Nanobody substitutions against a NIPSNAP domain-containing protein

Target, from a NIPSNAP domain-containing protein: MFYRRKHYIIKSSFIETFNDHFNNTNLPNQLKHGSRLVGRWMRDQKDGTTEVFAIWEYDHYEDYIAIETQIKNDRAHVARIKDWYELHGGRDHVLSEYILEVKNEALEDTVSK

Starting nanobody (VHH): QLQLVESGGGLVQPGGSLRLSCEASGFTFSKNIMGWYRQAPGKQRELVAFILGRGIIGYADSVKGRFTISRDNAKNTVYLQMNSLRPEDTAIYYCATVIADLSRGIKIRYYWGKGTPVTVSS

In silico complex, binder last:
């Protein structure tokens, strides 16, 4: 098993738009290419930002790399992502004003047996 | 140093065949994904095929049934057998690998060869 955590800090005023984009675009694409979602959660940080994170699982590290390769080369999906950014003021605007922090981290399983 | 060296490109008539080779060095070849990409003039580079270290293979829809990727771990070499070639297969073909550093967040790095040109023309 290979696990990764995708982690975000999002301006709270943008959270509904951000979560709708995930549910309507990114999640279906990830599932189409073979990723499995363990779960996705958010927490209001009470400072005008909201923390969002997801845990994804894969049979092997190589499956994760193959899936990421396929997603990067899915031109219809890449175009949908580009269009979404343009709808919300362009990529630079969204990444400076709304999506404030992004991390993608490999996880180690700590549960015995 | 990581190096990827493609060979086997050339001029071929429609319906013909070519076999591309890519010799790799500077990493653990047998445990890394290898891929072929192509870039036609004025177009974005696109994935053609990939093969995992454990042998799982994927193809772009446009080449399924015509192209075959394979690897020889003893020779650190990946191959692309291209059959039933069409004018739209004309491109520079690049060998590639992907190496991820997991130590401080996932960082994925793409490494490319210099490319080998393929022209399909009557």
């Amino acid at each position: 098993m290979f696990y990764r955590r995708k982690h975000y800090i999002i301006k709270s005023s943008f959270i509904e738009t951000f979560n709708d984009h995930f549910n309507n675009t990114n999640l279906p694409n990830q599932l189409k290419h073979g990723s499995r979602l363990v779960g996705r959660w958010m927490r209001d940080q009470k400072d005008g930002t909201t923390e969002v994170f997801a845990i994804w699982e894969y049979d092997h590290y190589e499956d994760y790399i193959a899936i990421e390769t396929q997603i990067k080369n899915d031109r219809a999906h890449v175009a949908r992502i580009k269009d979404w950014y343009e709808l919300h003021g362009g990529r630079d605007h969204v990444l400076s004003e709304y999506i404030l922090e992004v991390k993608n981290e490999a996880l180690e399983d700590t549960v015995s047996k | 140093q990581l190096q990827l060296v493609e060979s086997g490109g050339g001029l071929v008539q429609p319906g013909g065949s070519l076999r591309l080779s890519c010799e790799a060095s500077g990493f653990t070849f047998s445990k890394n994904i290898m891929g072929w990409y192509r870039q036609a003039p004025g177009k974005q580079r696109e994935l053609v095929a990939f093969i995992l270290g454990r042998g799982i293979i994927g193809y772009a829809d446009s080449v399924k049934g015509r192209f075959t990727i394979s690897r020889d771990n003893a020779k650190n070499t990946v191959y692309l057998q291209m059959n039933s070639l069409r004018p739209e297969d004309t491109a520079i073909y690049y060998c590639a690998t992907v190496i991820a550093d997991l130590s401080r967040g996932i960082k994925i790095r793409y490494y490319w060869g210099k490319g080998t040109p393929v022209t399909v023309s009557s």

The site centres on a helical stretch of the target from Y61 to R75, preceded by H60 in a loop. It offers acidic E62 and D63, a hydrophobic patch around Y61, Y64, I65 and A66, and a polar end with K72, N73 and R75. Alongside lie strands carrying F2, R4 and V102 to A106. Numbering is sequential along each chain and follows no antibody scheme. None of these binders has been made or assayed, so every structure and outcome is a prediction.

Round 1 makes K31N in CDR1 and R54H in CDR2. Binder K31 only grazes target E62, while R54 rests against target H60 and forms salt bridges with E62 and D63. Introduce the pair and what you get is a decline in predicted binding. The variant cannot be placed reliably on the target. Losing positive charge beside two acids is a plausible cause, though the two effects cannot be separated.

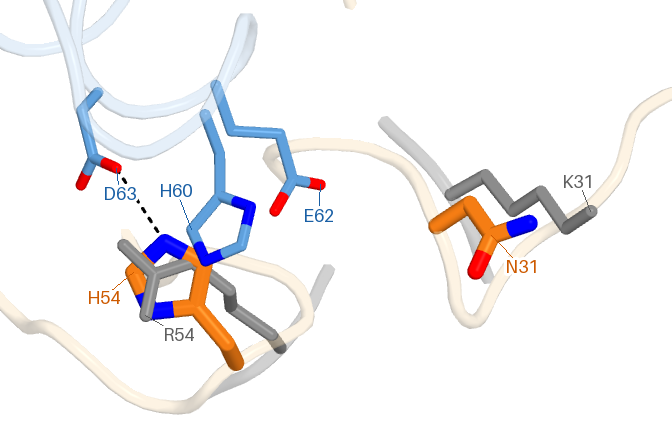
R54H and K31N near target H60, E62 and D63, with old side chains gray, new ones orange and target residues blue. The close-ups each come from a single predicted structure, whose polar contacts are dashed; the text goes by what most predictions agree on, which may be fewer bonds.

Round 2 combines L102N and Y110L in CDR3. Binder L102 touches target Y61 and A106, and Y110 lies against target K72. Think of the pair as a large downgrade to predicted binding. No dependable structure emerges. Polar asparagine may suit the nonpolar contact at 102 poorly, but Y110L could also contribute.

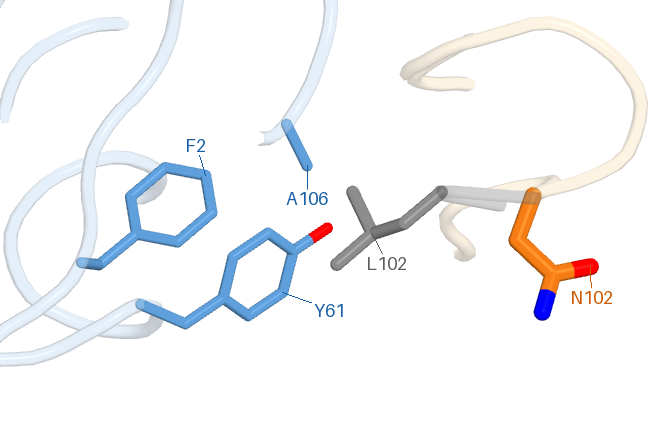
L102N beside target F2, Y61 and A106.

Round 3 tries I108D alone, at a CDR3 residue that sits against target Y64 and I65. Binding-wise, the variant is predicted to be impaired. Its position on the target is uncertain, but the likely problem is the cost of burying a carboxylate against hydrophobic side chains.

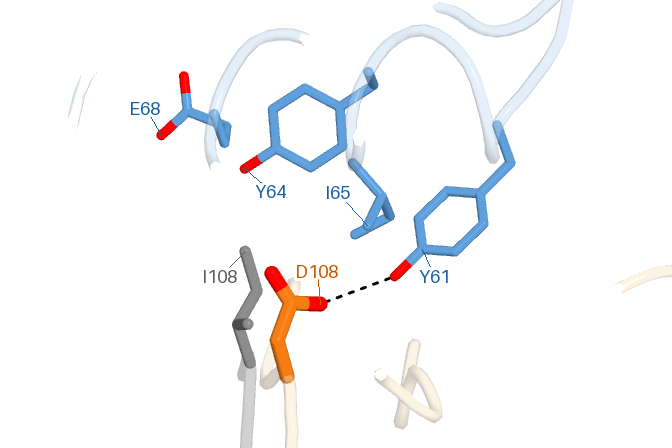
I108D beside target Y61, Y64, I65 and E68.

Round 4 pairs R54K with I99V. Binder R54 spans target H60, E62 and D63, whereas I99 in CDR3 hardly reaches target Y61. With these substitutions, modelled binding weakens sharply, and there are no trustworthy contacts to inspect. Lysine keeps the charge, so arginine's reach and broad hydrogen-bonding group may matter, although an effect of I99V on the loop cannot be excluded.

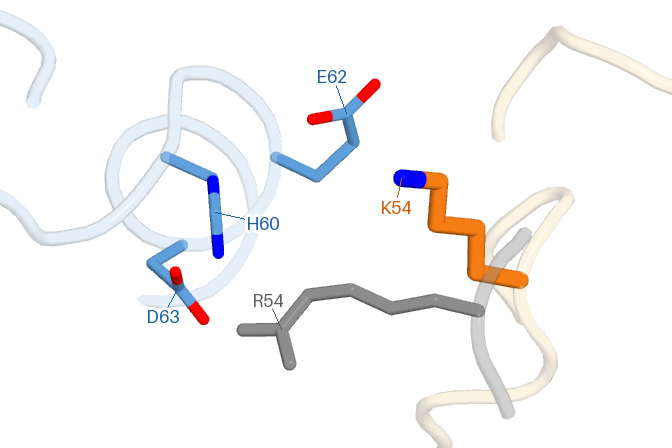
R54K beside target H60, E62 and D63.

Round 5 makes I33V in CDR1 and G105F in CDR3. Binder I33 contacts target I65, and G105 brushes target N104 and E105. Introduce both and you get essentially no shift in predicted binding, so neither is kept. V33 nearly loses touch with I65, while F105 leans on target K103 and E105. Elsewhere, binder E46 gains a salt bridge to target R75, and A100 loses its backbone hydrogen bond to target Y61. The gains and losses may cancel.

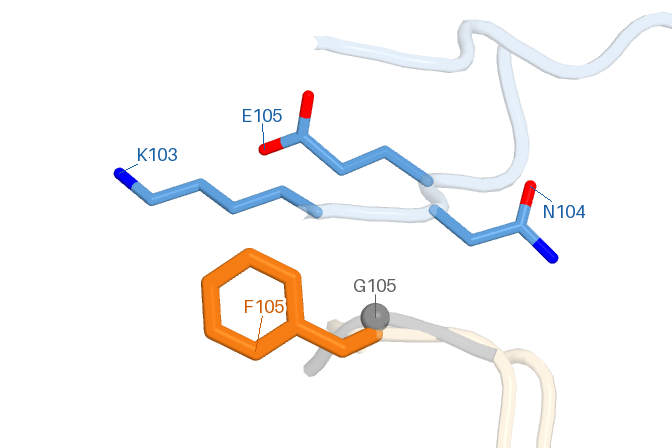
G105F beside target K103, N104 and E105.

Round 6 puts A100R and I108P into CDR3. Binder A100 touches target Y61 and hydrogen-bonds to it through the backbone, and I108 covers target Y64 and I65. This amounts to a severe downgrade to computed binding. The complex has no well-defined arrangement. Arginine may crowd Y61 and proline may distort the loop, and either could be responsible.

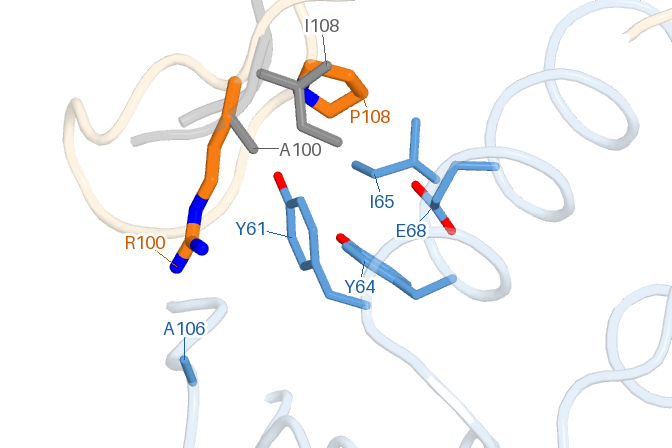
A100R and I108P with target Y61, Y64, I65, E68 and A106.

Round 7 tests R54N by itself, replacing the binder arginine that meets target H60, E62 and D63. In terms of expected binding, the variant is impaired, and it finds no convincing placement. Here the loss belongs to position 54 alone. Asparagine, histidine and lysine all lack the guanidinium group, which suggests that this acidic corner prefers arginine's combination of length, charge and hydrogen-bond donors.

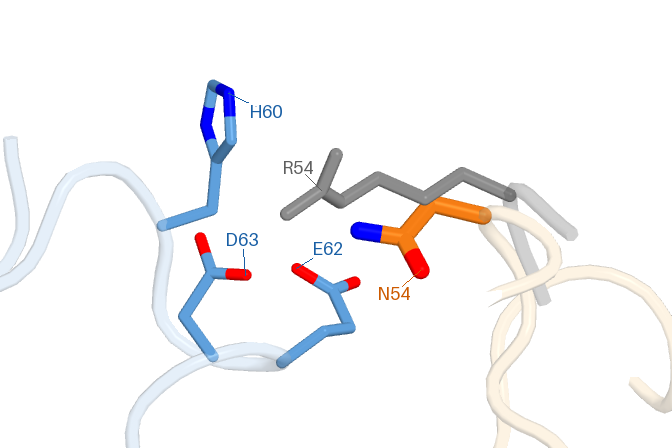
R54N beside target H60, E62 and D63.

Round 8 combines L52Y in CDR2 with G105K. Binder L52 rests on target E62 and A66, and G105 skims target N104 and E105. With the pair, predicted binding weakens greatly. The new contacts cannot be read with confidence. Tyrosine may be too bulky so close to the helix, but the lysine's share is unknown.

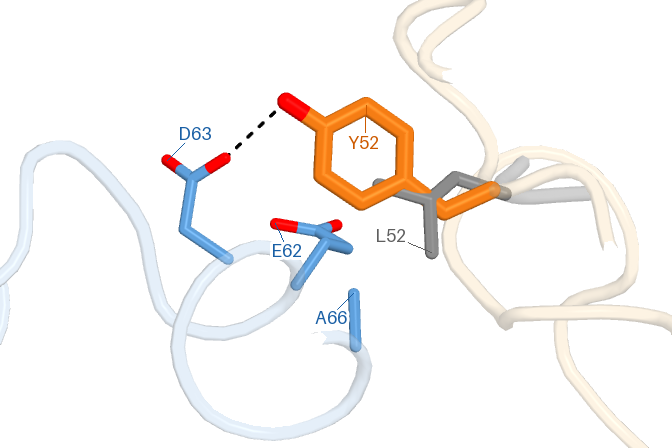
L52Y beside target E62, D63 and A66.

Round 9 makes G53L in CDR2 and L102T. Binder G53 gives target E62 a backbone hydrogen bond, and L102 contacts target Y61 and A106. Introduce these and the result is a steep decline in modelled binding, with no reliable bound structure. Replacing glycine could strain CDR2, while threonine offers Y61 less nonpolar surface than leucine does. The start remains the best design so far.

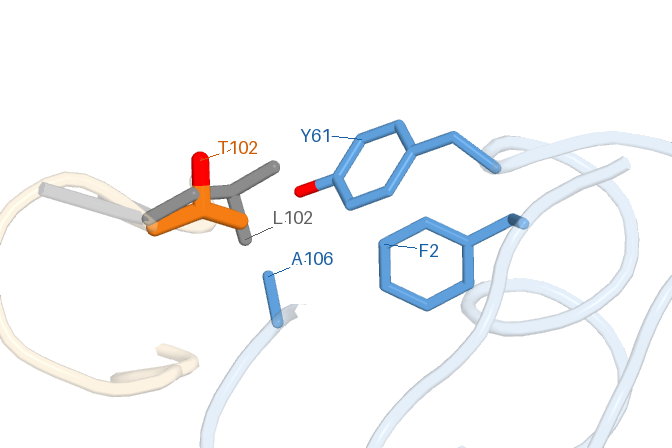
L102T beside target F2, Y61 and A106.

Round 10 tries L52T alone, changing the binder leucine that lies against target E62 and A66. Think of it as a large upgrade to predicted binding, and it becomes the best design so far. T52 still touches E62 and now hydrogen-bonds to it. Binder R54 gains a hydrogen bond to target H60 and closer contact with E62, and F50 reaches target T69. Lost are R54's salt bridge to target D63, V98's contact with target I65 and A100's backbone bond to target Y61. A small hydroxyl-bearing side chain probably suits the neighbouring carboxylate better than a bulky one does.

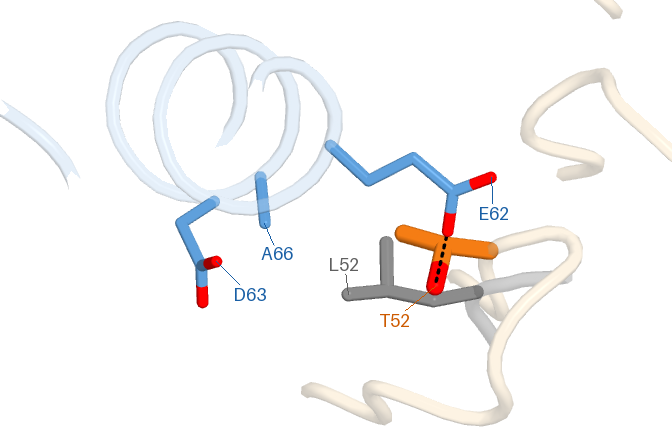
L52T beside target E62, D63 and A66.

Round 11 adds F50M and G53Y, both in CDR2, to the T52 design. Binder F50 lies across target A66, T69 and Q70, and the G53 backbone bonds to target E62. Binding-wise, this variant is computed to be impaired. M50 keeps A66 and T69 but misses Q70, while Y53 retains the backbone bond. Binder I56 loses target D63, although V98 regains target I65 and Y110 hydrogen-bonds to T69. The phenyl ring may cover the helix better than methionine, or Y53 may shift the loop.

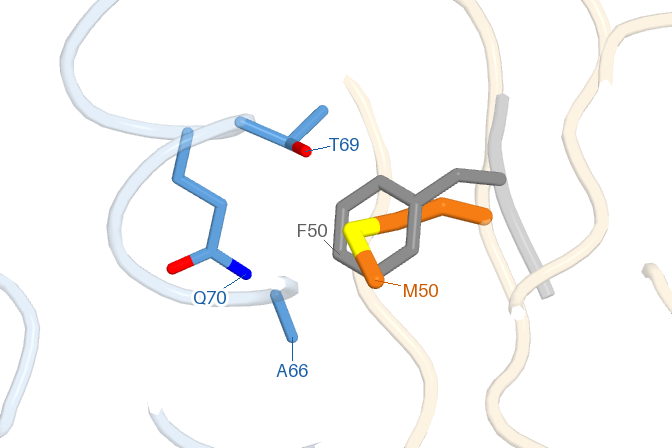
F50M beside target A66, T69 and Q70.

Round 12 makes T52L and I106L. Binder T52 hydrogen-bonds to target E62. I106, in CDR3, nestles among target F2, R4, Y64, N104, E105 and A106, and pairs backbone to backbone with N104. With both substitutions, expected binding weakens drastically, leaving no clear docking geometry. Undoing round 10 probably accounts for much of the loss, and the part played by I106L is unresolved.

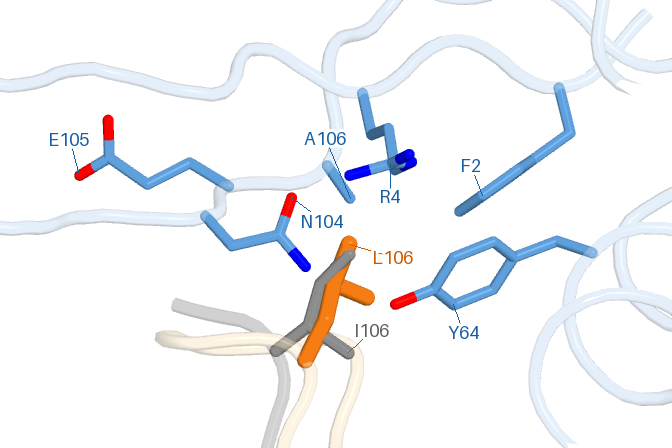
I106L among target F2, R4, Y64, N104, E105 and A106.

Round 13 pairs I33L with I56K in CDR2. Binder I33 touches target I65, and I56 sits against target D63. Introduce the two and what you get is an improvement in predicted binding, so both join T52 in the best design so far. L33 reaches target A66 as well as I65, and K56 forms a salt bridge with D63. In the binder framework, Y37 gains a hydrogen bond to target N73 and Q44 a backbone bond to target R75, while L47 and CDR2's F50 leave target T69. Charge pairing and broader nonpolar contact could both help, and neither is isolated.

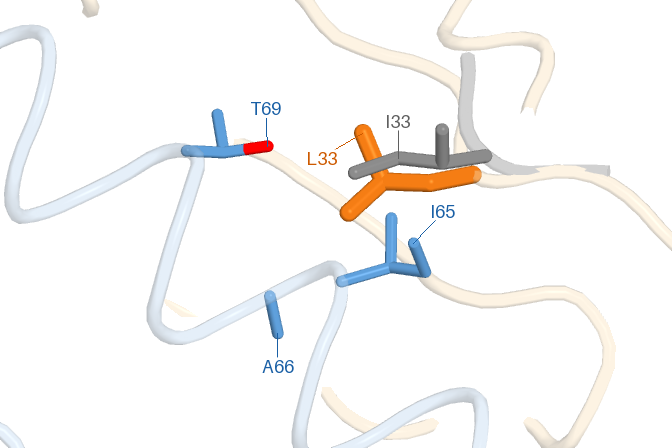
I33L beside target I65, A66 and T69.

Round 14 makes G105N and Y110D. Binder G105 has only fleeting contact with target N104 and E105, and Y110 now rests on target T69 and K72. Count the pair as an upgrade to modelled binding, and both are carried forward. N105 hydrogen-bonds to the backbone of target N104, and D110 forms a salt bridge with K72, although binder L102 loses target A106. Each new residue has a complementary polar partner, so either or both may supply the gain.

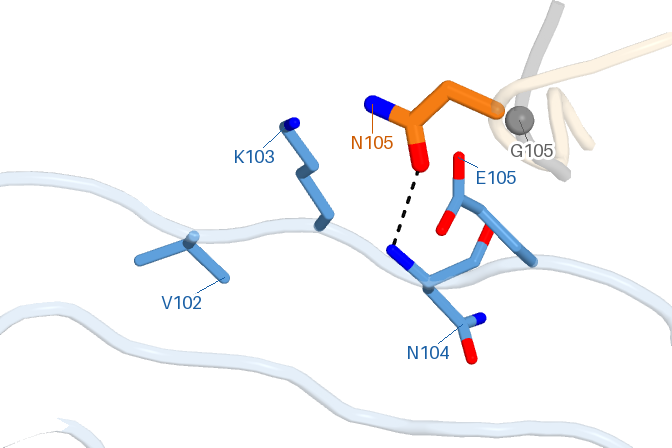
G105N beside target V102, K103, N104 and E105.

Round 15 tries R104F and I106L in CDR3. Binder R104 lightly touches target N104, E105 and A106, while I106 sits against those residues and target Y64. With this pair, predicted binding weakens. F104 makes no lasting contact, whereas L106 keeps the backbone bond and isoleucine's neighbours and adds target F2 and R4. The contacts do not readily explain the decline.

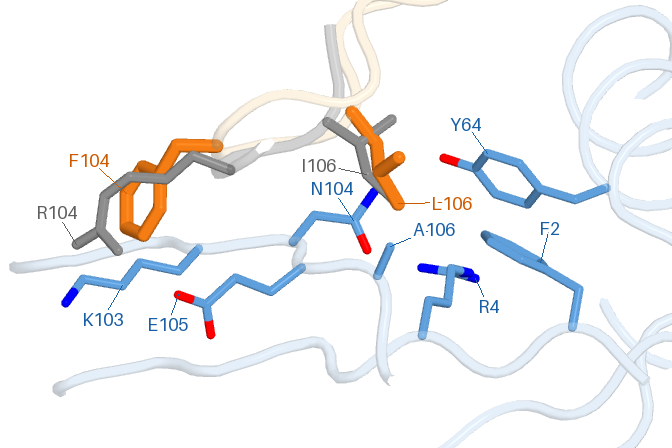
I106L and R104F with target F2, R4, Y64, K103, N104, E105 and A106.

Round 16 combines L33Q with V98L in CDR3. Both old binder residues contact target I65. Introduce these substitutions and computed binding declines. Both new side chains still touch I65, and Q33 adds a hydrogen bond to target T69 but gives up A66. That bond may not repay placing an amide on a hydrophobic patch, or the larger L98 may crowd it.

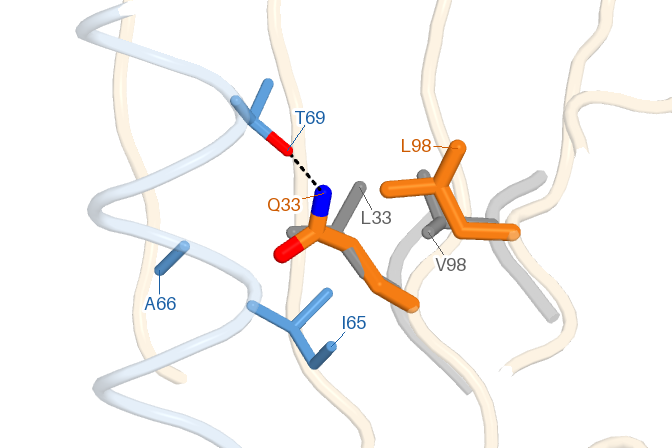
L33Q and V98L with target I65, A66 and T69.

The best design overall comes from round 14. It carries I33L, L52T, I56K, G105N and Y110D, its predicted binding is far better than the start's, and its interface is modelled with confidence.

Final nanobody: QLQLVESGGGLVQPGGSLRLSCEASGFTFSKNLMGWYRQAPGKQRELVAFITGRGKIGYADSVKGRFTISRDNAKNTVYLQMNSLRPEDTAIYYCATVIADLSRNIKIRDYWGKGTPVTVSS

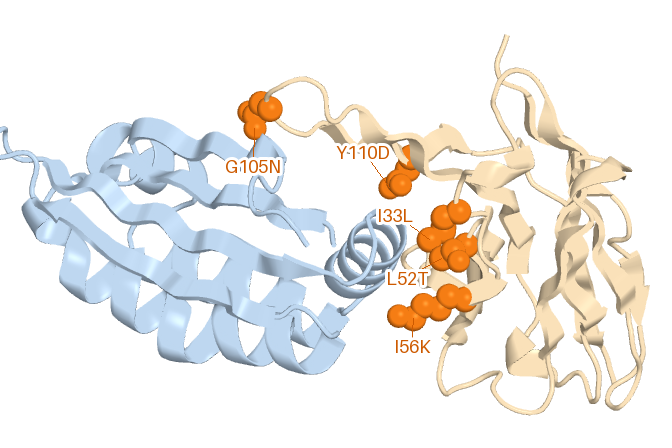
The whole final complex, with the target pale blue, the binder pale orange and the side chains that differ from the start as orange spheres.

The predictions favor a binder with a hydrophobic centre and matched polar groups around it. At target H60, E62 and D63, they favor a small hydrogen-bonding threonine at binder position 52, arginine at 54 and lysine at 56. Over target Y61, Y64, I65 and A66, they favor nonpolar side chains, supplied here by L33, F50, V98, A100, L102 and I108. Binder I106 and N105 hold the target strand at N104, acidic D110 meets target K72, and framework Y37, Q44, R45 and L47 engage target N73 and R75.

Single substitutions support T52, R54 and I108, while the other preferences rest on paired changes or on contacts alone. The clearest things to avoid are a bulky residue at binder position 52, replacing the arginine at 54 and an acid at 108. More tentatively, the predictions disfavor polar residues at 33 and 102, large ones at 53 and 100, methionine at 50, leucine at 106 and proline at 108.